The binder covers a largely helical surface, with an adjoining loop, on a DUF1659 domain-containing protein from Weissella muntiaci. It is an antibody Fv, numbered sequentially along each chain. All structures here are models, and every effect on binding is predicted from them rather than measured.

Target sequence: MKIKLTQKQFDVIEAAKKTKVQKTLKNGKHEYVDATQLEAQRALAKFYINNRFGSEILLSEVMAVYEGRAVAEIMEEG

Starting design: VH: QVQLVQSGAEVKKPGASVKVSCKASGYTDTKFSIHWVRQAPGQGLEWIGKIAFHSGKTHFNQKFEDRATLTVDRSTSTVYMELSSLRSEDTAVYYCAKLLDSPSDYWGQGTTVTVSS VL: DIQMTQSPSSLSASVGDRVTITCRTSGNVKFFLAWYQQKPGKAPKLLIYNARDLADAVPSRFSGSGSGTDYTLTISSLQPEDFATYYCQHLLTIPYTFGGGTKVEIK

Folding the sequences together gives this model.
């Protein structure tokens, strides 16, 4: 299944796969680690809203590309 | 601030169609969708479908797909929902809403559609 | 279609009470869940989106929690203006179904 995305939309999905989260250590300092799958899904939902995918693209389609169940077909921006 | 203003109440007979308008104002770009949600008297909320304001692309609840039509006229900033083959169970308040594209929602005031013989 | 089961369907509470409303989904909605408040004769108003994020201009006494198939709306200290009906809605796959609602009434 192919999902038509702009390059910007595709880049947002790929960036979500590399999401890092802040973890507070016992000493009160912070480190950034790779997100768990659940944390990455939450980050993707925020990206979906912030980038207004929902006007043209279903969240289910974005999730399919994110999870590798669908292939992105990059469209030129207008 | 985004505002959605809907057309007035409708009284229809079974088998007729109704077309409800939803005029949008105050938006800063066209990258949003208008959703349609209805509420029968004393009942909960039911999602009908949505239309992308810019492209006119639609998605429907399968329950309504054969009877509902959504259109947009960007020159008047107005979205339309038409429901055909009306039945008494279609009696409800129909809302348009701008959802899922910001941490705020915007709803029309609602349009009461009454279907009676 | 994902079915949404809210509980309770109604409750009575006093100003200052902590109120908890649950929404159980028939399939994993992956945090794509919203909570709305509706007062009689008015359109719904968004309270929580993405299961846990507070919508703009919503008081901090409202919070959301949960994951998977079980989600909760909490009002930490009920105010007079919070007596209303509350709905959950999932937003993962079409149709974007709503729960049956929870009416919060004055005790």
């Amino acid at each position: 299944m192919k999902i038509k995305l702009t390059q910007k939309q595709f880049d947002v999905i790929e960036a979500a796969k590399k999401t890092k989260v802040q973890k507070t250590l016992k000493n009160g300092k912070h480190e950034y680690v790779d997100a768990t799958q659940l944390e990455a899904q939450r980050a993707l939902a925020k990206f979906y809203i912030n980038n207004r995918f929902g006007s043209e693209i279903l969240l289910s389609e974005v999730m399919a590309v994110y999870e590798g169940r669908a292939v992105a077909e990059i469209m030129e921006e207008g | 601030q985004v505002q959605l203003v809907q057309s007035g109440a409708e009284v229809k007979k079974p088998g007729a169609s109704v077309k409800v308008s939803c005029k949008a104002s105050g938006y800063t770009d066209t990258k949003f969708s208008i959703h349609w949600v209805r509420q029968a008297p004393g009942q909960g909320l039911e999602w009908i479908g949505k239309i992308a304001f810019h492209s006119g692309k639609t998605h429907f609840n399968q329950k309504f797909e054969d009877r509902a039509t959504l259109t947009v006229d960007r020159s008047t900033s107005t979205v339309y929902m038409e429901l055909s083959s009306l039945r008494s169970e279609d009696t409800a308040v129909y809302y348009c809403a701008k959802l899922l594209d910001s941490p705020s929602d915007y709803w029309g005031q609602g349009t009461t559609v009454t279907v009676s013989s | 279609d994902i079915q949404m089961t809210q509980s309770p369907s109604s409750l009575s509470a006093s100003v200052g009470d902590r109120v908890t409303i649950t929404c159980r989904t028939s399939g994993n909605v992956k945090f794509f869940l919203a909570w709305y408040q509706q007062k009689p004769g008015k359109a719904p108003k968004l309270l929580i989106y993405n299961a846990r994020d507070l919508a703009d201009a919503v008081p901090s006494r409202f919070s959301g929690s949960g994951s998977g198939t079980d989600y909760t709306l909490t009002i930490s200290s009920l105010q007079p203006e919070d007596f209303a009906t509350y709905y959950c809605q999932h937003l993962l796959t079409i149709p974007y179904t709503f729960g049956g609602g929870t009416k919060v009434e004055i005790k």

Round 1 tests heavy-chain D101E in CDR-H3, where the aspartate grazes target Ile49 and Arg52. The mutation is predicted to leave binding as it is, and the starting design stays. Glutamate keeps the charge and makes the same marginal contacts.

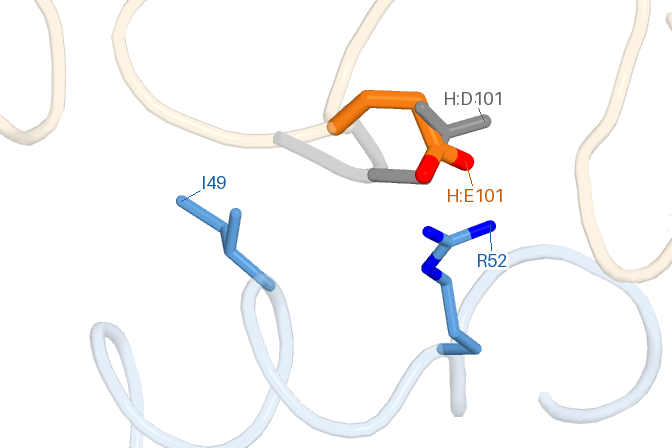
Heavy-chain D101E near target Ile49 and Arg52, with the old side chain gray, the new one orange and target residues blue. The close-ups each come from a single predicted structure, whose polar contacts are dashed; the description keeps to bonds found in a majority of the models.

Round 2 tests heavy-chain D29Q, replacing a CDR-H1 aspartate that forms a salt bridge with target Arg52. This variant is a keeper, predicted to bind better. Glutamine only brushes target Asn51, but heavy-chain Lys31 and Ser33 gain backbone hydrogen bonds to target Asn51 and Ser55. A resettling of the loop may outweigh the lost bridge and lost bonds to target Gly54.

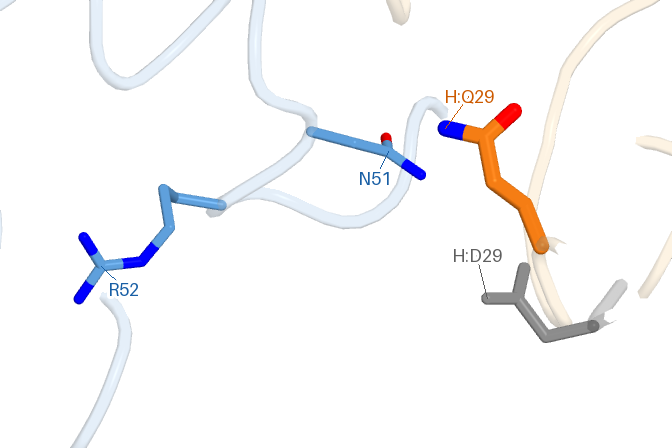
Heavy-chain D29Q with target Asn51 and Arg52.

Round 3 tests light-chain K30Y in CDR-L1. The lysine pairs with target Glu67 but lies near the like charge of target Arg69. The predicted verdict is severe impairment, and the mutation is dropped. Tyrosine packs against target Gln41 and hydrogen-bonds to Glu67. The salt bridge goes, as do heavy-chain contacts with target Gly54 and Ser55, which may explain the cost.

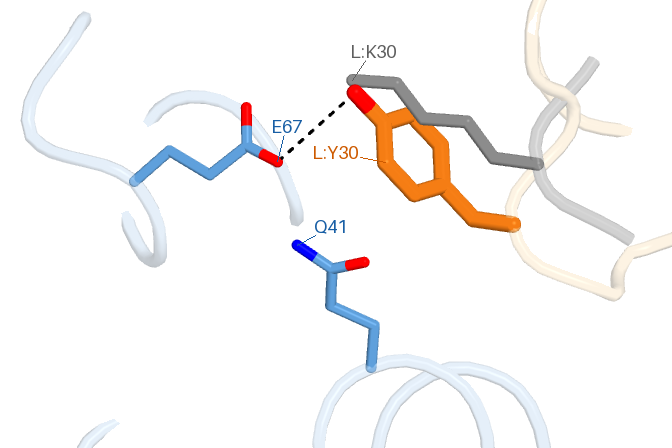
Light-chain K30Y with target Gln41 and Glu67.

Round 4 combines heavy-chain S33Y and A52E with light-chain L92N. The serine hydrogen-bonds to target Ser55, the alanine grazes Glu56, and the leucine shares a backbone hydrogen bond with Ser60. Computed binding is roughly flat against the best design so far, which stays. The pose shifts, the tyrosine meets target Leu58, and the other new residues find no lasting contact. Fresh bonds to target Ser55 may offset the losses.

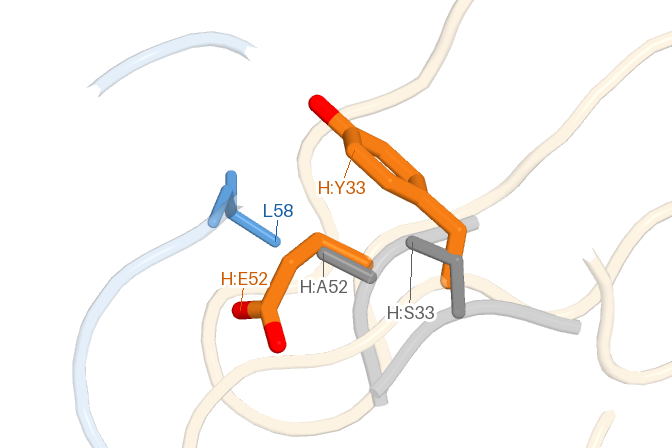
Heavy-chain S33Y and A52E near target Leu58, with the old binder laid onto the new pose.

Round 5 pairs heavy-chain K31D with light-chain F31V. The lysine contacts target Asn51 and Gly54, and the phenylalanine rests on Leu38. The pair makes predicted binding stronger and is carried forward. Aspartate keeps those contacts and adds hydrogen bonds to target Ser55, while valine lies against Arg42. A short hydrogen-bond acceptor plausibly suits this loop, though either mutation could be responsible.

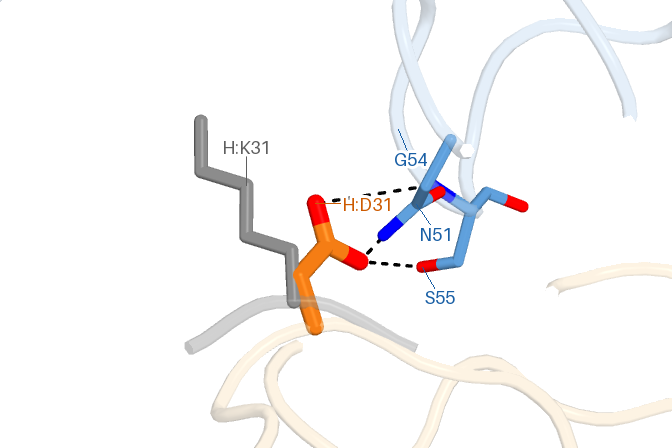
Heavy-chain K31D with target Asn51, Gly54 and Ser55.

Round 6 pairs light-chain K30Y and T93D. The lysine touches target Gln41 and bridges to Glu67 near Arg69, while the CDR-L3 threonine skims Ser60. Modelled binding seems stronger than for the best design so far, and both are kept. Tyrosine now spans target Gln41, Met63 and Glu67, hydrogen-bonding to Glu67 and Arg69, and aspartate bonds to Ser60. The contrast with round 3 suggests that the tyrosine depends on its context, or that the aspartate supplies the gain.

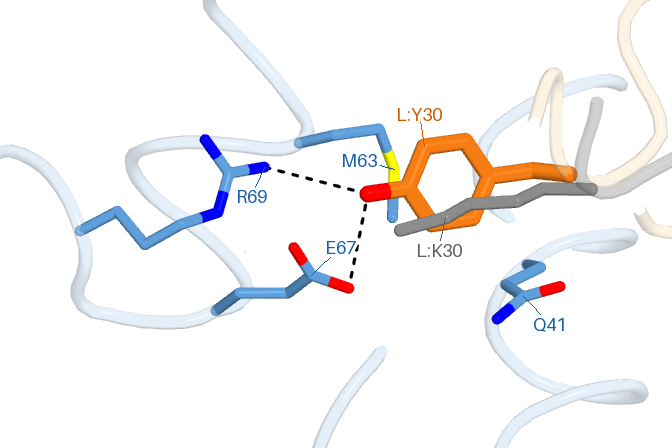
Light-chain K30Y with target Gln41, Met63, Glu67 and Arg69.

Round 7 combines heavy-chain S102K and light-chain F32Y. The serine shares a backbone hydrogen bond with target Ile49, and the phenylalanine sits against Ala45, Leu59 and Met63. The pair is predicted to weaken binding greatly and is discarded. No reliable pose emerges, so contacts cannot explain the result. A hydroxyl may fit this nonpolar patch poorly, or the long lysine may interfere.

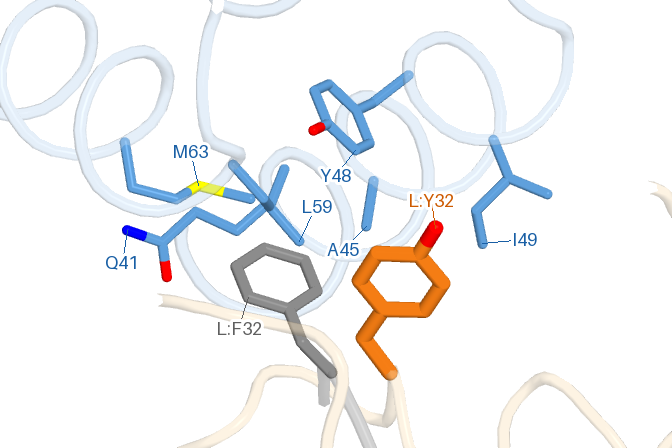
Light-chain F32Y with target Gln41, Ala45, Tyr48, Ile49, Leu59 and Met63.

Round 8 tests light-chain F32R, Y49F and Y96V. The phenylalanine occupies the same patch, framework Tyr49 rests on target Ile49, and Tyr96 lightly touches target Tyr48 and Leu58. This variant is dropped, being predicted to bind far worse. Again the model cannot place the binder confidently. Burying arginine among hydrophobic side chains is a plausible cause, though it is not isolated.

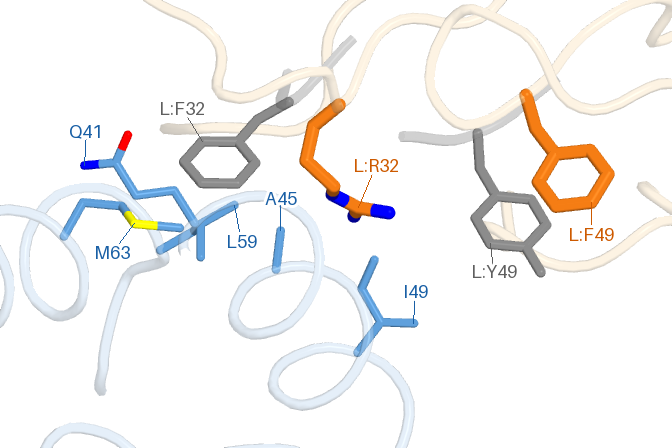
Light-chain F32R and Y49F with target Gln41, Ala45, Ile49, Leu59 and Met63.

Round 9 tests light-chain Y30F and F32V. The tyrosine packs on the target and bonds to Glu67 and Arg69, while the phenylalanine covers Ala45, Leu59 and Met63. If both are introduced, the computed verdict is a large impairment, so neither is kept. Lacking the hydroxyl, light-chain Phe30 lies against target Leu38, Gln41 and Arg42, and valine reaches only Ile49 and Leu59. Losing the polar bonds and the packing on Met63 probably matters.

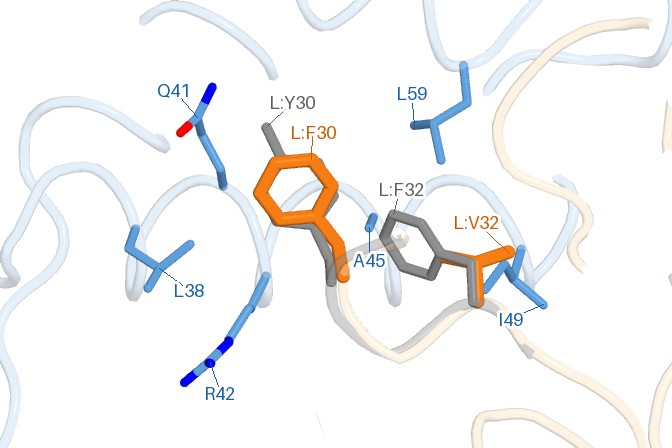
Light-chain Y30F and F32V with target Leu38, Gln41, Arg42, Ala45, Ile49 and Leu59, the old binder laid onto the new pose.

Round 10 combines heavy-chain S104K with light-chain L91Y and L92Y. The serine has no steady contact, light-chain Leu91 grazes target Leu59, and its neighbor Leu92 meets target Leu59 and Ser60. With these on the binder, predicted binding rises, and all three are retained. The first tyrosine packs against target Tyr48 and Leu59, the second adds Met63, and the lysine makes no lasting contact. Broader hydrophobic coverage likely outweighs a lost hydrogen bond to target Arg69.

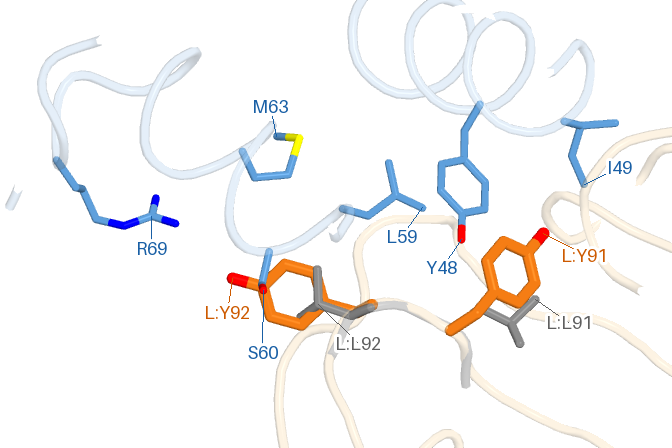
Light-chain L91Y and L92Y with target Tyr48, Ile49, Leu59, Ser60, Met63 and Arg69.

Round 11 pairs heavy-chain F32I with light-chain F32P. The former phenylalanine skims target Ser55, and the latter covers Ala45, Leu59 and Met63. The pair makes predicted binding weaker and is rejected. Isoleucine stays peripheral, proline touches only target Leu59, and light-chain Tyr30 loses target Met63 and Glu67. The large light-chain ring may both fill the patch and support its neighbor.

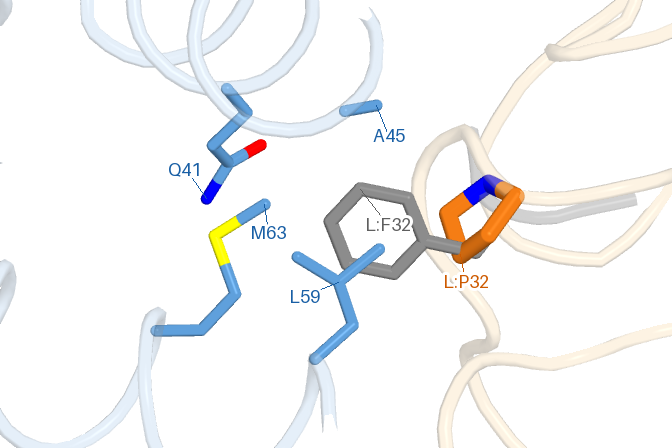
Light-chain F32P with target Gln41, Ala45, Leu59 and Met63.

Round 12 tests light-chain F32V and Y91F, whose original rings together cover target Ala45, Tyr48, Leu59 and Met63. Computed binding seems far weaker than for the best design so far, which stands. Valine touches target Ala45, Ile49 and Leu59 but misses Met63, and the new phenylalanine only grazes Leu59. Other contacts with target Ile49 disappear, suggesting a looser fit overall.

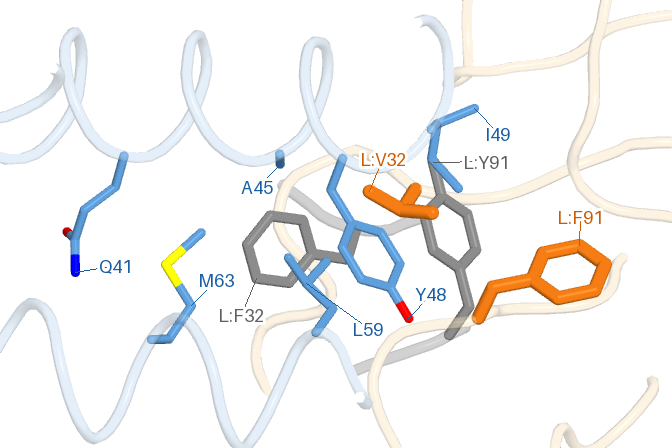
Light-chain F32V and Y91F with target Gln41, Ala45, Tyr48, Ile49, Leu59 and Met63.

Round 13 tests heavy-chain A52G and L100Y, where alanine rests on target Ser55 and leucine on Ile49. The pair is predicted to leave binding about the same and is not adopted. Glycine retains a faint contact, and tyrosine takes over the packing on target Ile49, so its extra bulk apparently adds little.

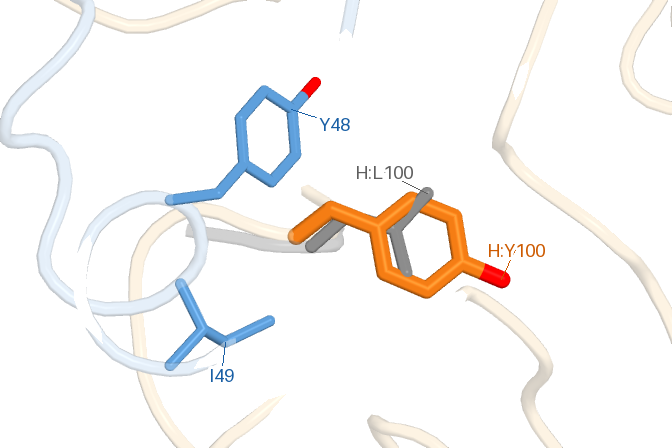
Heavy-chain L100Y with target Tyr48 and Ile49.

Round 14 combines heavy-chain S102N with light-chain Y30G and R52E. The serine bonds to the backbone of target Ile49, the tyrosine spans Gln41, Met63 and Glu67, and the arginine lies against the like-charged Arg42. The variant is dropped, with much worse predicted binding. Asparagine preserves the backbone bond and glutamate gains a salt bridge to target Arg42, but glycine barely reaches Gln41. Removal of the ring is the likeliest cost.

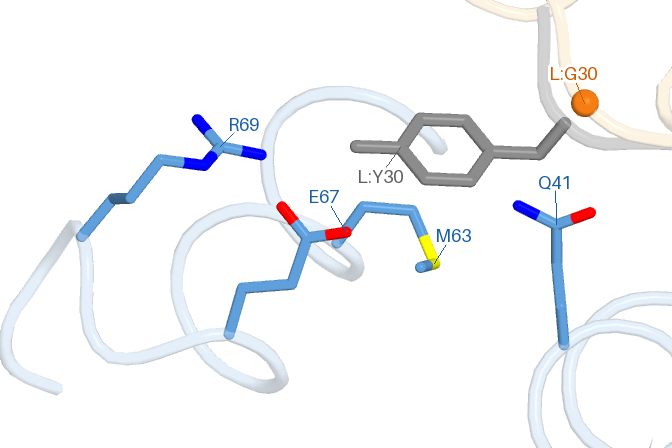
Light-chain Y30G with target Gln41, Met63, Glu67 and Arg69.

Round 15 pairs heavy-chain S55E with light-chain N50D. The serine hydrogen-bonds to target Glu56, and the asparagine to the backbone of Ala45. The predicted verdict is impairment, and the pair is set aside. Both bonds vanish: glutamate puts a like charge beside target Glu56, and aspartate, though still against Ala45, cannot donate to a backbone carbonyl. Either could account for the decline.

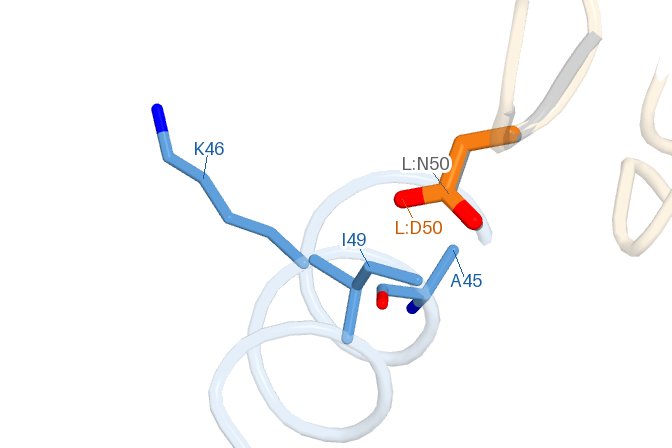
Light-chain N50D with target Ala45, Lys46 and Ile49.

The best design overall comes from round 10 and carries heavy-chain D29Q, K31D and S104K with light-chain K30Y, F31V, L91Y, L92Y and T93D. It is predicted to bind far better than the start, through a confidently modelled interface.

Final design: VH: QVQLVQSGAEVKKPGASVKVSCKASGYTQTDFSIHWVRQAPGQGLEWIGKIAFHSGKTHFNQKFEDRATLTVDRSTSTVYMELSSLRSEDTAVYYCAKLLDSPKDYWGQGTTVTVSS VL: DIQMTQSPSSLSASVGDRVTITCRTSGNVYVFLAWYQQKPGKAPKLLIYNARDLADAVPSRFSGSGSGTDYTLTISSLQPEDFATYYCQHYYDIPYTFGGGTKVEIK

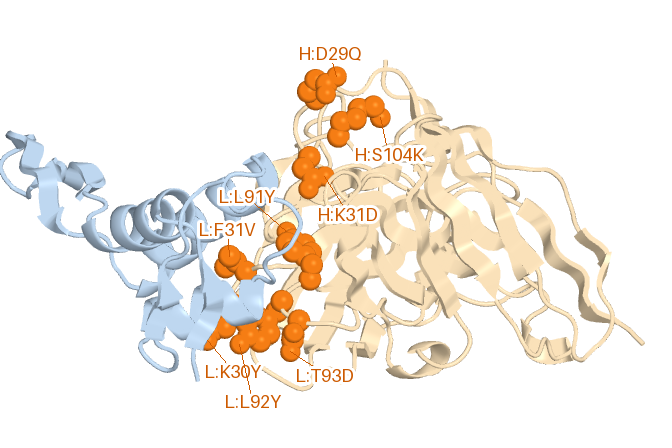
The final complex, with the target pale blue, the binder pale orange and side chains that differ from the start as orange spheres.

The predictions favor aromatic coverage of target Ala45, Tyr48, Leu59 and Met63, supplied by light-chain Phe32, Tyr91 and Tyr92. Every variant replacing light-chain Phe32 fares worse, though each carries other mutations too. In the final context, tyrosine is favored at light-chain position 30, where it packs and bonds to target Glu67. Target Ile49 takes hydrophobic contact from heavy-chain Leu100 and light-chain Tyr49, plus a backbone bond from heavy-chain Ser102.

Around this core, the models favor short polar side chains: light-chain Asp93 at target Ser60, heavy-chain Asp31 beside the Asn51 loop, and hydrogen-bond donors at heavy-chain position 55 and light-chain position 50. They argue against making those donors acidic, shrinking the central light-chain rings, placing polar groups at light-chain position 32, or giving up packing while gaining a salt bridge.